Scientist: A tryptophan sits on a strand of our target, the single-stranded DNA-binding protein from Bacteroidota, and both helices of a 68-residue minibinder rest against it.

The target sequence is MNAMKNRVQLIGNAGNDPEVKTLENGKKLAHLTIATNERYTNDKGEKVEQTEWHRVTAWGKTAEIIEKYVVKGKEVAIEGKLTHRSYDDKNGEKKYVTEVVVNEILLLSK

The starting binder is GPISEAELERLLAEMRRILEEMFREFFEEIGERYGAMTPEQQERYMEEWFAENREAMIEFLREPLDQQ

Modelled complex:
């Protein structure tokens, strides 16, 4: 793995019960969202809470860990490869989507 | 043992089908939050995703499965 060129760490809570699928040969795939929550003060001096949802896809050992231990609300840390994609919405405005393919997961709560 | 090339291609097709299913639900979530993708945009998105991840998927499928 080339960890230094494209590496992201996210610490947050599972936003949904993970979706797990099993190939016919027994290997596993998993998908979930991770919510990261931050607070800041905006230009008007108002306190704002911002939640960002990050889509993560996992396979193999990390997918097995996700299937076994992760439910909605579970606090996790993941490390993986970050990618960005975009599309034009119906108004012609560019929207950006970020994705992470999981390399490692740590379970942070019981 | 090592899987044949024919079995690898079959497993890749299965993995692709499953991932497309999982991404369909993701595209619905995106549509609710950011505005819907057209079917053509969804297809382009998936093709780009598979191109970027193809080698990792092959490596994963070729890894030995732990057996009892």
């Amino acid at each position: 793995m080339n960890a230094m060129k494209n590496r992201v760490q996210l610490i947050g809570n599972a936003g949904n019960d993970p979706e797990v699928k099993t190939l016919e040969n027994g290997k596993k795939l998993a998908h979930l969202t991770i919510a990261t929550n931050e607070r800041y003060t905006n230009d008007k001096g108002e306190k704002v809470e911002q939640t960002e949802w990050h889509r993560v896809t996992a396979w193999g050992k990390t997918a097995e860990i996700i299937e076994k231990y992760v439910v909605k609300g579970k606090e996790v840390a993941i490390e993986g490869k970050l990618t960005h994609r975009s599309y034009d919405d119906k108004n012609g405005e560019k929207k950006y989507v970020t994705e992470v393919v999981v390399n490692e997961i740590l379970l942070l709560s019981k | 043992g090592p899987i044949s090339e024919a079995e690898l291609e079959r497993l890749l097709a299965e993995m692709r089908r499953i991932l497309e299913e999982m991404f369909r639900e993701f595209f619905e979530e995106i549509g609710e939050r950011y505005g819907a993708m057209t079917p053509e945009q969804q297809e382009r998105y998936m093709e780009e995703w598979f191109a970027e991840n193809r080698e990792a998927m092959i490596e994963f499928l070729r890894e030995p499965l732990d057996q009892q």

How do they fit together?

Colleague: The structures and the effect of each mutation all come from prediction, with nothing measured. That tryptophan is target W59, met by binder M15, W49, M57 and F60. The binder's first helix runs from the target's E24 loop across strands bearing L29, H31 and R55. Its connecting loop meets target Y87, and its second helix returns past target R85 and E99 to K27. Each step mutates the best design so far, the incumbent.

Scientist: Does R to L at position 10, with E to D at position 14, sacrifice binding strength?

Colleague: Yes, predicted strength falls sharply. In the first helix, binder R10 forms a salt bridge with target E24, while binder E14 lies against target L23 and hydrogen-bonds to the E24 backbone. The variant cannot be placed reliably. Leucine lacks the charge and aspartate may lack the reach, but their effects cannot be separated.

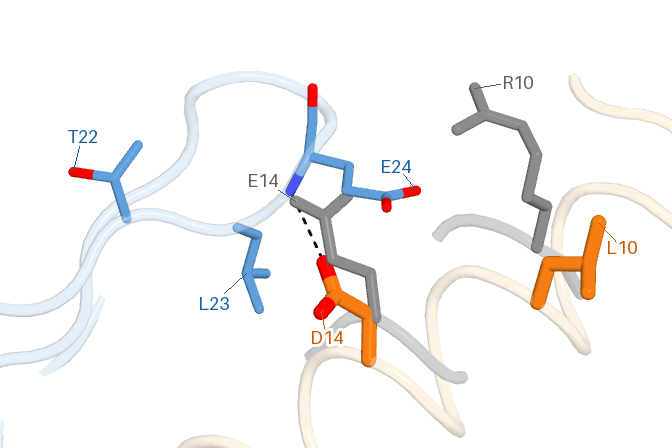
R to L at position 10 and E to D at position 14 near target L23 and E24, with old side chains gray, new ones orange and target residues blue. These views use one predicted model apiece and draw its polar contacts as dashes; a bond that most other predictions lack is treated as absent in the text.

Scientist: Is M to R at position 57 worth pursuing for binding?

Colleague: No, it is predicted to bind far worse. Binder M57, in the second helix, rests on target W59, and with arginine no dependable arrangement emerges. A charge is probably hard to accommodate in that nonpolar cluster.

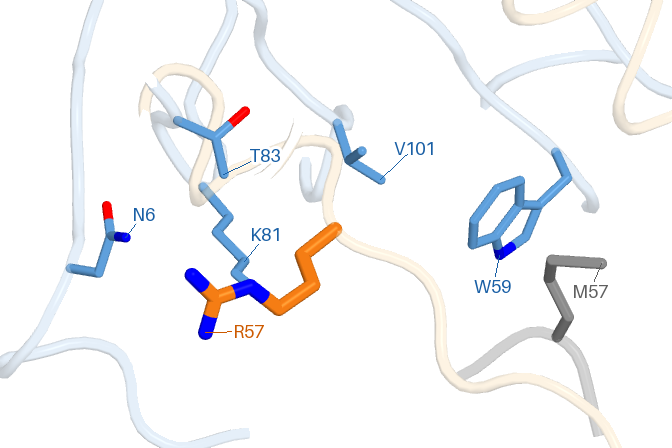
M to R at position 57, overlaid on the incumbent's pose near target W59, K81 and V101.

Scientist: Does E to M at position 29 give the target a stronger partner?

Colleague: Yes, a stronger one in the prediction, and it becomes the incumbent. Binder E29 has no persistent contact, whereas methionine reaches from the first helix to target T33. That added packing may explain the gain, although contacts also shift elsewhere, with binder F60 now meeting target L29.

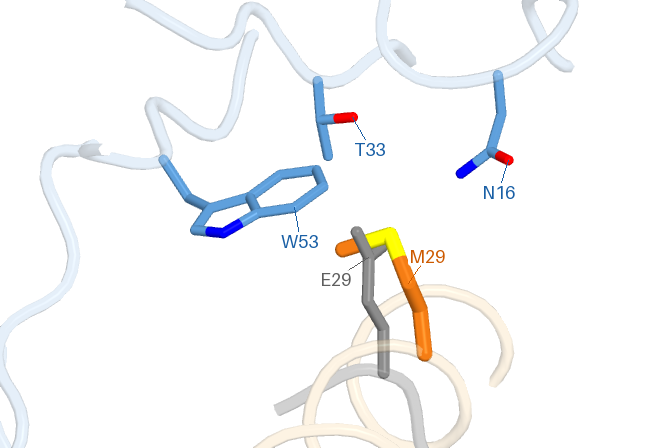
E to M at position 29, with target N16, T33 and W53.

Scientist: Tell me whether E to R at position 14 leaves binding better or worse.

Colleague: Far worse, as modelled. Arginine looks attractive because binder E14 sits near the like charge of target E24, yet the variant has no trustworthy placement. Glutamate's hydrogen bond to the target backbone may matter more than that repulsion.

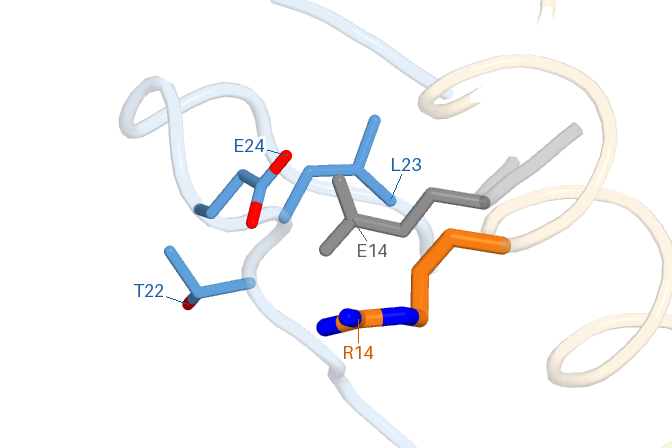
E to R at position 14, beside target T22, L23 and E24.

Scientist: If we change Y to H at position 45, do we lose affinity?

Colleague: Yes, predicted affinity falls. Binder Y45, in the second helix, lies against target R85, V97 and E99 and hydrogen-bonds to E99. Histidine keeps those contacts, so they don't explain the loss. The smaller ring may fill the space less well, and binder W49 also stops packing against target E99.

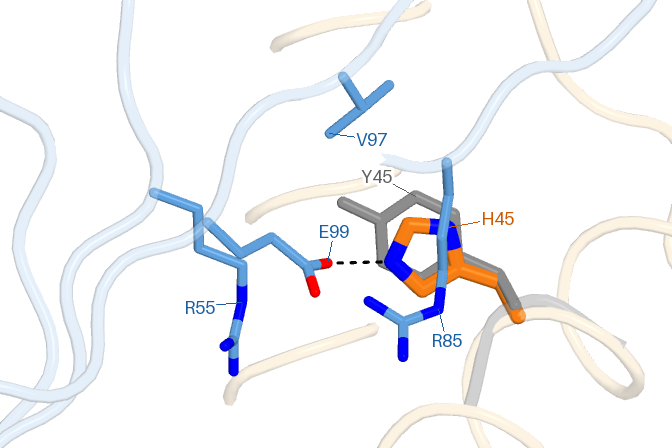
Y to H at position 45, among target R85, V97 and E99.

Scientist: Would M to H at position 22 make binding weaker or stronger?

Colleague: Much weaker, the prediction suggests. Binder M22, midway along the first helix, nestles among target E19, K21, L29, A30 and H31. With histidine the binder finds no convincing position, perhaps because a polar ring suits the nonpolar parts of that patch poorly.

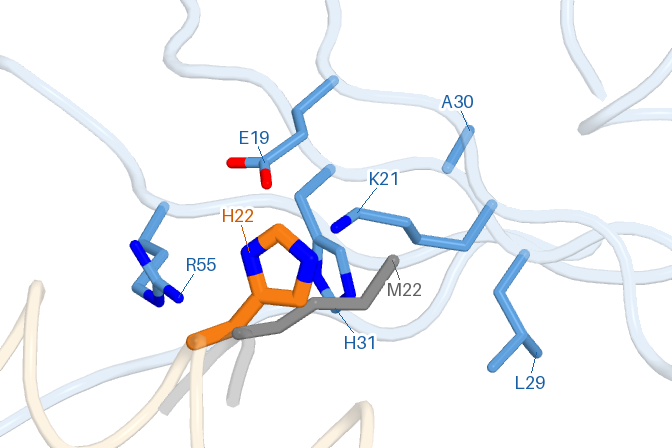
M to H at position 22, among target E19, K21, L29 and H31.

Scientist: Do we sacrifice strength with R to S at position 10 and Y to R at position 45?

Colleague: Yes, a great deal of computed strength. The binder's placement becomes uncertain. Serine cannot keep the salt bridge to target E24, and arginine would replace an aromatic ring with a positive charge beside target R85. Either could be responsible.

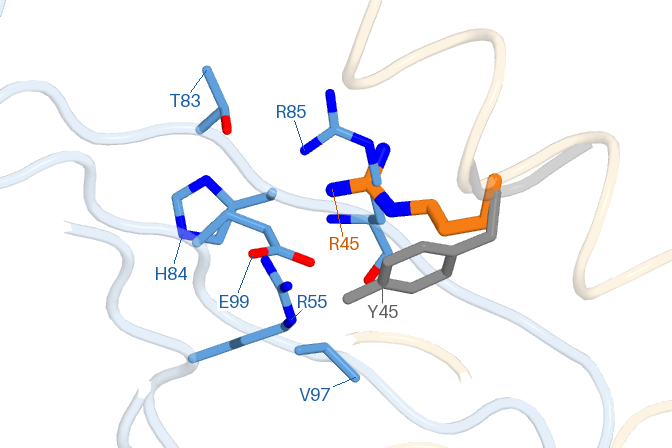
Y to R at position 45, overlaid on the incumbent's pose near target R85, V97 and E99.

Scientist: Is the variant with M to Y at position 37 worth pursuing?

Colleague: No, its expected binding is far worse. Binder M37 leans on target Y87 from the connecting loop. The variant gives no reliable complex to inspect, but a rigid ring may not fit where flexible methionine does.

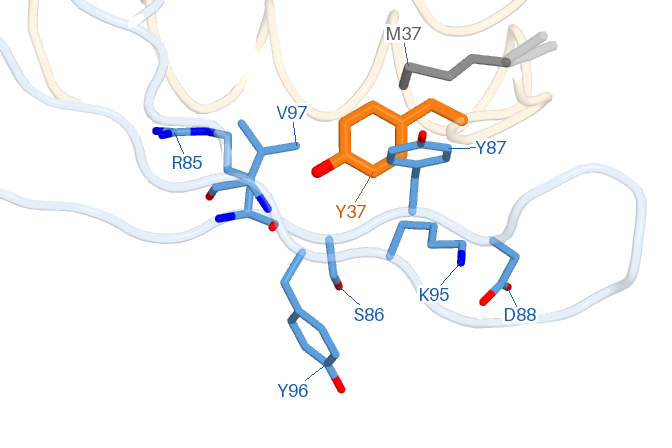
M to Y at position 37, overlaid on the incumbent's pose near target Y87, K95 and V97.

Scientist: Does the target get a stronger partner from M to W at position 22 with F to W at position 26?

Colleague: Yes, a stronger predicted partner, and both mutations carry forward. Binder W22 keeps methionine's neighbours, adds target V20 and hydrogen-bonds to target E19. Binder F26 touches target H31, T33, R55 and V97, of which W26 retains only R55. Tryptophan's broad face and ring NH plausibly suit position 22, but the gain belongs to the pair.

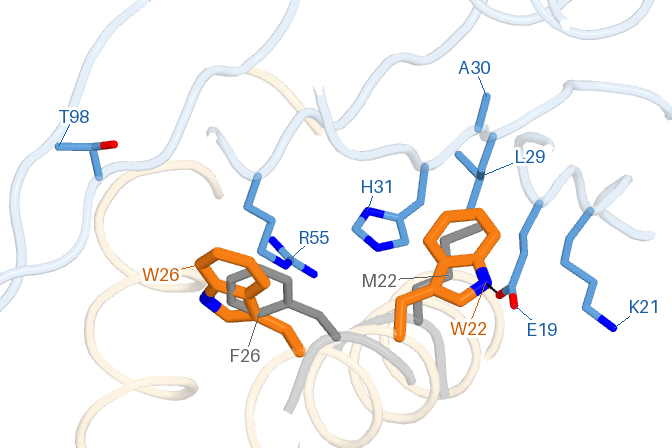
M to W at position 22 and F to W at position 26, with target E19, L29, H31 and R55.

Scientist: Tell me whether W to F at position 22 binds better or worse than this incumbent.

Colleague: Neither; predicted binding is about equal, and W22 stays. Phenylalanine gives up target V20 and the hydrogen bond to target E19 but covers the rest of the patch. That suggests nonpolar packing matters more here than the hydrogen bond.

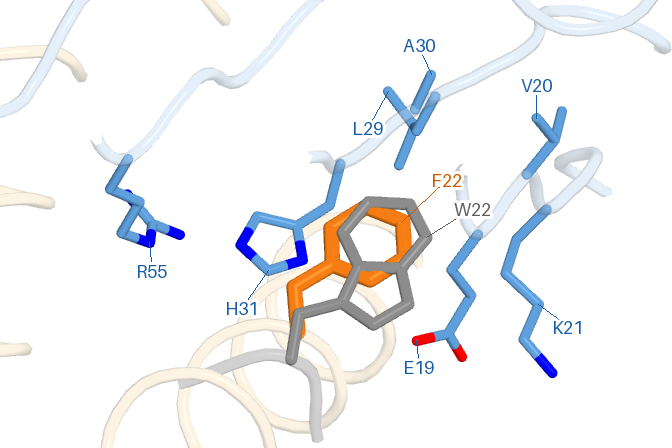
W to F at position 22, among target E19, V20, L29 and H31.

Scientist: If we make E to K at position 14, do we lose affinity?

Colleague: Yes, computed affinity drops steeply. Lysine still touches target L23 but loses the packing and backbone hydrogen bond with target E24. Like arginine, its side chain cannot accept a hydrogen bond from a backbone NH, which may be why relieving the repulsion doesn't help.

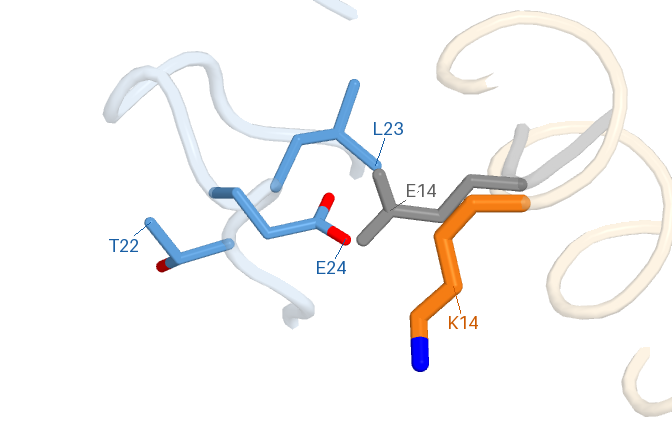
E to K at position 14, beside target T22, L23 and E24.

Scientist: Would E to K at position 14 together with W to Y at position 26 bind more weakly or more strongly than the incumbent?

Colleague: Far more weakly, by prediction. The incumbent's residues meet target L23, E24 and R55, while the variant has no settled placement. Since the lysine alone does so much damage, this step says little about tyrosine.

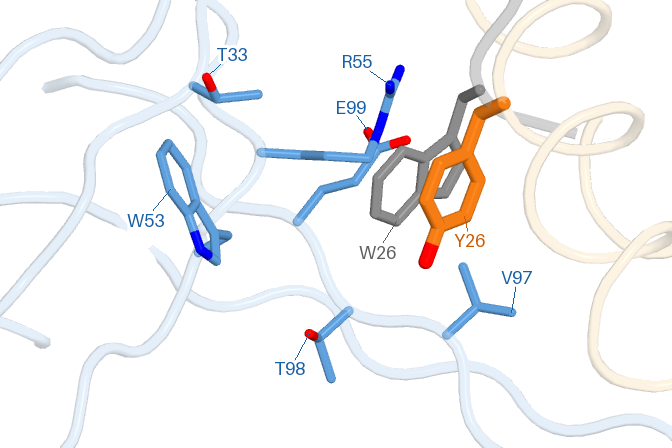
W to Y at position 26, with target T33, W53, R55 and V97.

Scientist: Does E to D at position 25, with Q to R at position 41, sacrifice strength?

Colleague: Yes, the predicted loss is large. Binder D25 remains near the like charge of target E19. In the second helix, binder Q41 hydrogen-bonds to the backbone of target D88, whereas arginine only grazes target S86 and Y87. Binder G35 also loses its backbone hydrogen bond to target Y87. Disruption around the binder's loop is a plausible cause, though neither mutation is tested alone.

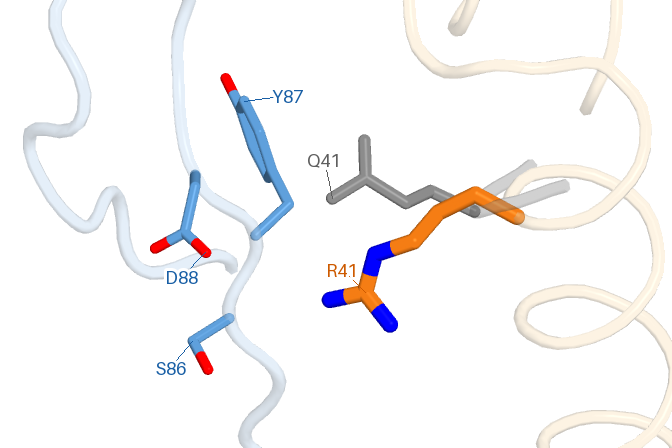
Q to R at position 41, beside target S86, Y87 and D88.

Scientist: Is L to E at position 11, with E to Q at position 14, worth pursuing?

Colleague: No, modelled binding is worse. Binder L11 rests against target E24 and N25; glutamate keeps N25 but brings a negative charge close to E24. Binder Q14 retains target L23 and the backbone hydrogen bond. Keeping that bond may be why the loss is milder than with lysine, and the new repulsion may contribute to what is lost.

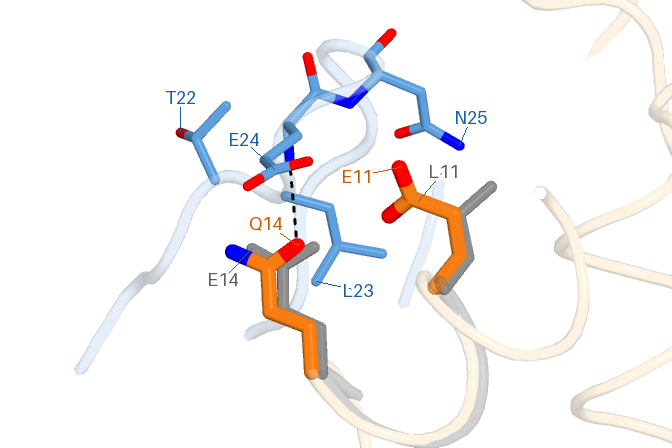
L to E at position 11 and E to Q at position 14, near target L23, E24 and N25.

Scientist: Do W to D at position 26 and A to P at position 36 give the target a stronger partner?

Colleague: No, an equivalent one as computed, so the incumbent stays. Binder D26 still lies against target R55 and adds a salt bridge to it and a hydrogen bond to target H31. Its smaller surface and nearness to target E99 may offset those gains. In the loop, binder A36 just brushes target Y87, and proline makes no lasting contact.

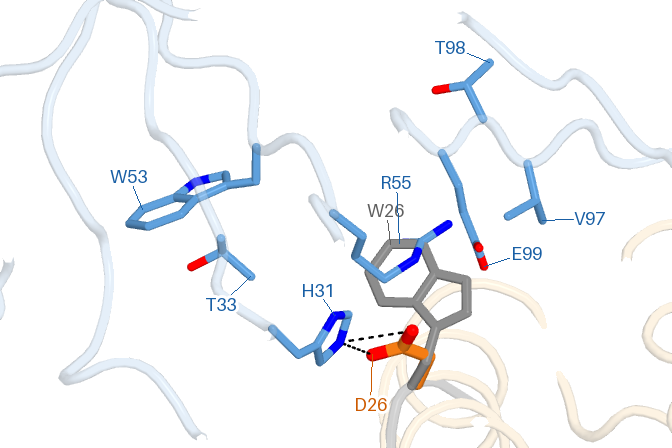
W to D at position 26, with target H31, R55 and E99.

Scientist: Tell me whether R to K at position 33, with E to R at position 63, leaves binding better or worse.

Colleague: Worse, in the prediction. Binder R33 has a glancing contact with target W53 that lysine lacks. Binder position 63 hydrogen-bonds to target K27 through its backbone with either side chain. Binder W49 slips off target R85, but these small shifts offer no clear explanation.

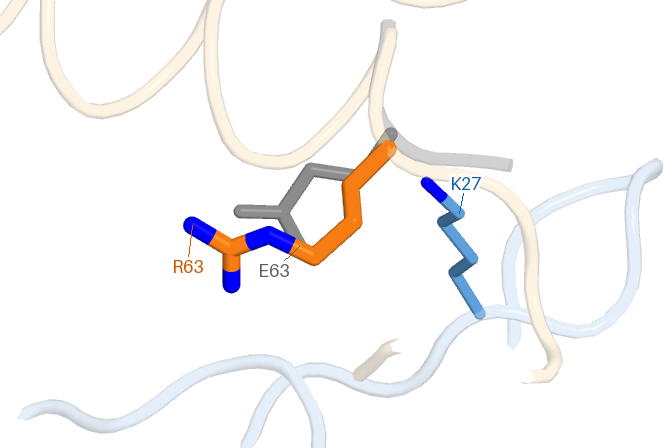
E to R at position 63, beside target K27.

Scientist: If we change L to E at position 19, do we lose affinity?

Colleague: No, we gain predicted affinity, and this becomes the incumbent. Binder L19, in the first helix, hardly reaches target R55 and T57. Glutamate forms a salt bridge with R55 and hydrogen bonds with target T57 and W59. A carboxylate probably suits this spot because it pairs with a charge and with donors that leucine cannot use.

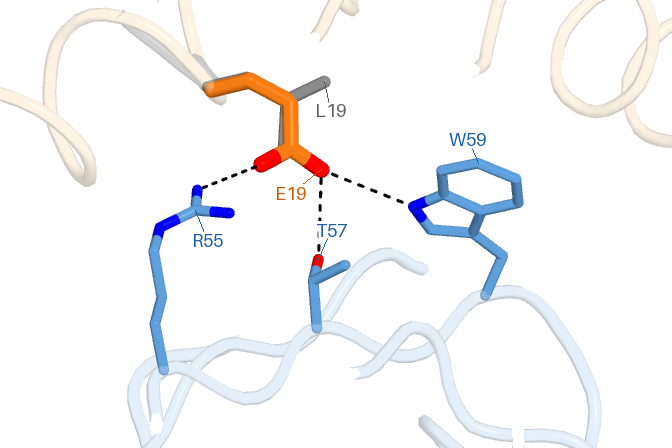
L to E at position 19, with target R55, T57 and W59.

Scientist: Would M to T at position 15 make binding weaker or stronger?

Colleague: Much weaker is the expectation. Binder M15 spans target L29 and W59, and the threonine variant cannot be positioned with confidence. A short, branched side chain probably fails to bridge them, and it is also less favorable in a helix.

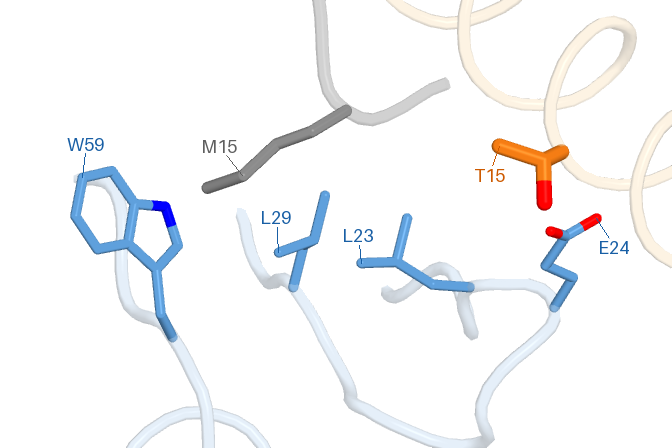
M to T at position 15, overlaid on the incumbent's pose near target L23, L29 and W59.

Scientist: Does R to Y at position 62 sacrifice binding strength?

Colleague: Yes, predicted strength falls a long way. Binder R62, at the end of the second helix, only skims target K27, yet tyrosine leaves the whole arrangement uncertain. The contacts don't account for so large an effect.

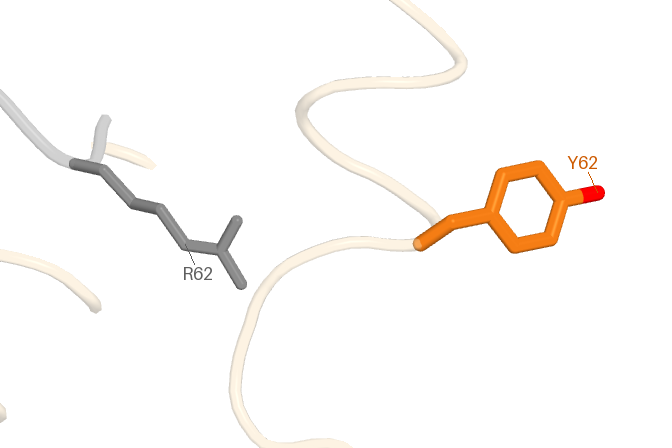
R to Y at position 62, overlaid on the incumbent's pose, with no target residue near enough to draw.

Scientist: Which design ranks highest overall?

Colleague: The one carrying E to M at position 29, M to W at position 22, F to W at position 26 and L to E at position 19. Its predicted binding is far better than the start's, and its interface is modelled with confidence. In it, binder W26 lies across target T33, W53, H54, R55 and V97, and binder M29 rests on target W53.

Its sequence is GPISEAELERLLAEMRRIEEEWFREWFEMIGERYGAMTPEQQERYMEEWFAENREAMIEFLREPLDQQ

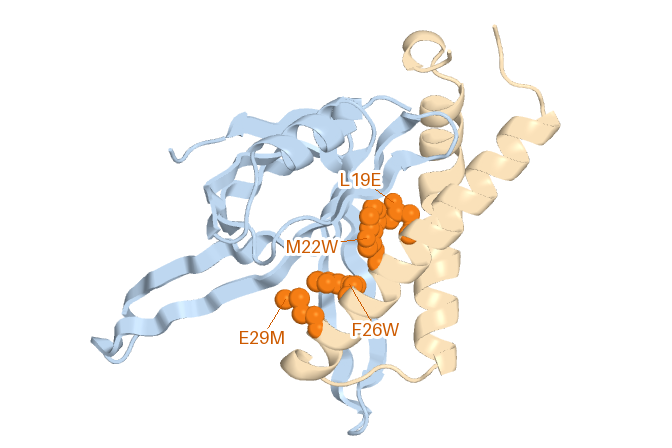
The whole final complex, with the target pale blue, the binder pale orange and side chains that differ from the start as orange spheres.

Scientist: So what does this target want from a binder?

Colleague: The predictions favor long nonpolar side chains at binder positions 15 and 57 around target W59, with glutamate at 19 to engage target R55, T57 and W59. Binder position 22 suits a large hydrophobic residue, with tryptophan and phenylalanine about equal, and 29 prefers methionine to glutamate. Position 26 seems more tolerant, meeting target R55 with either a ring or an acid. Tyrosine at 45 and methionine at 37 fare better than their replacements. Side chains that hydrogen-bond to the target backbone, glutamate at 14 and probably glutamine at 41, are worth keeping.

The predictions disfavor a positive charge at binder position 14, however inviting target E24 looks. They also disfavor arginine at 57, threonine at 15, histidine at 22 or 45, and tyrosine at 37 or 62.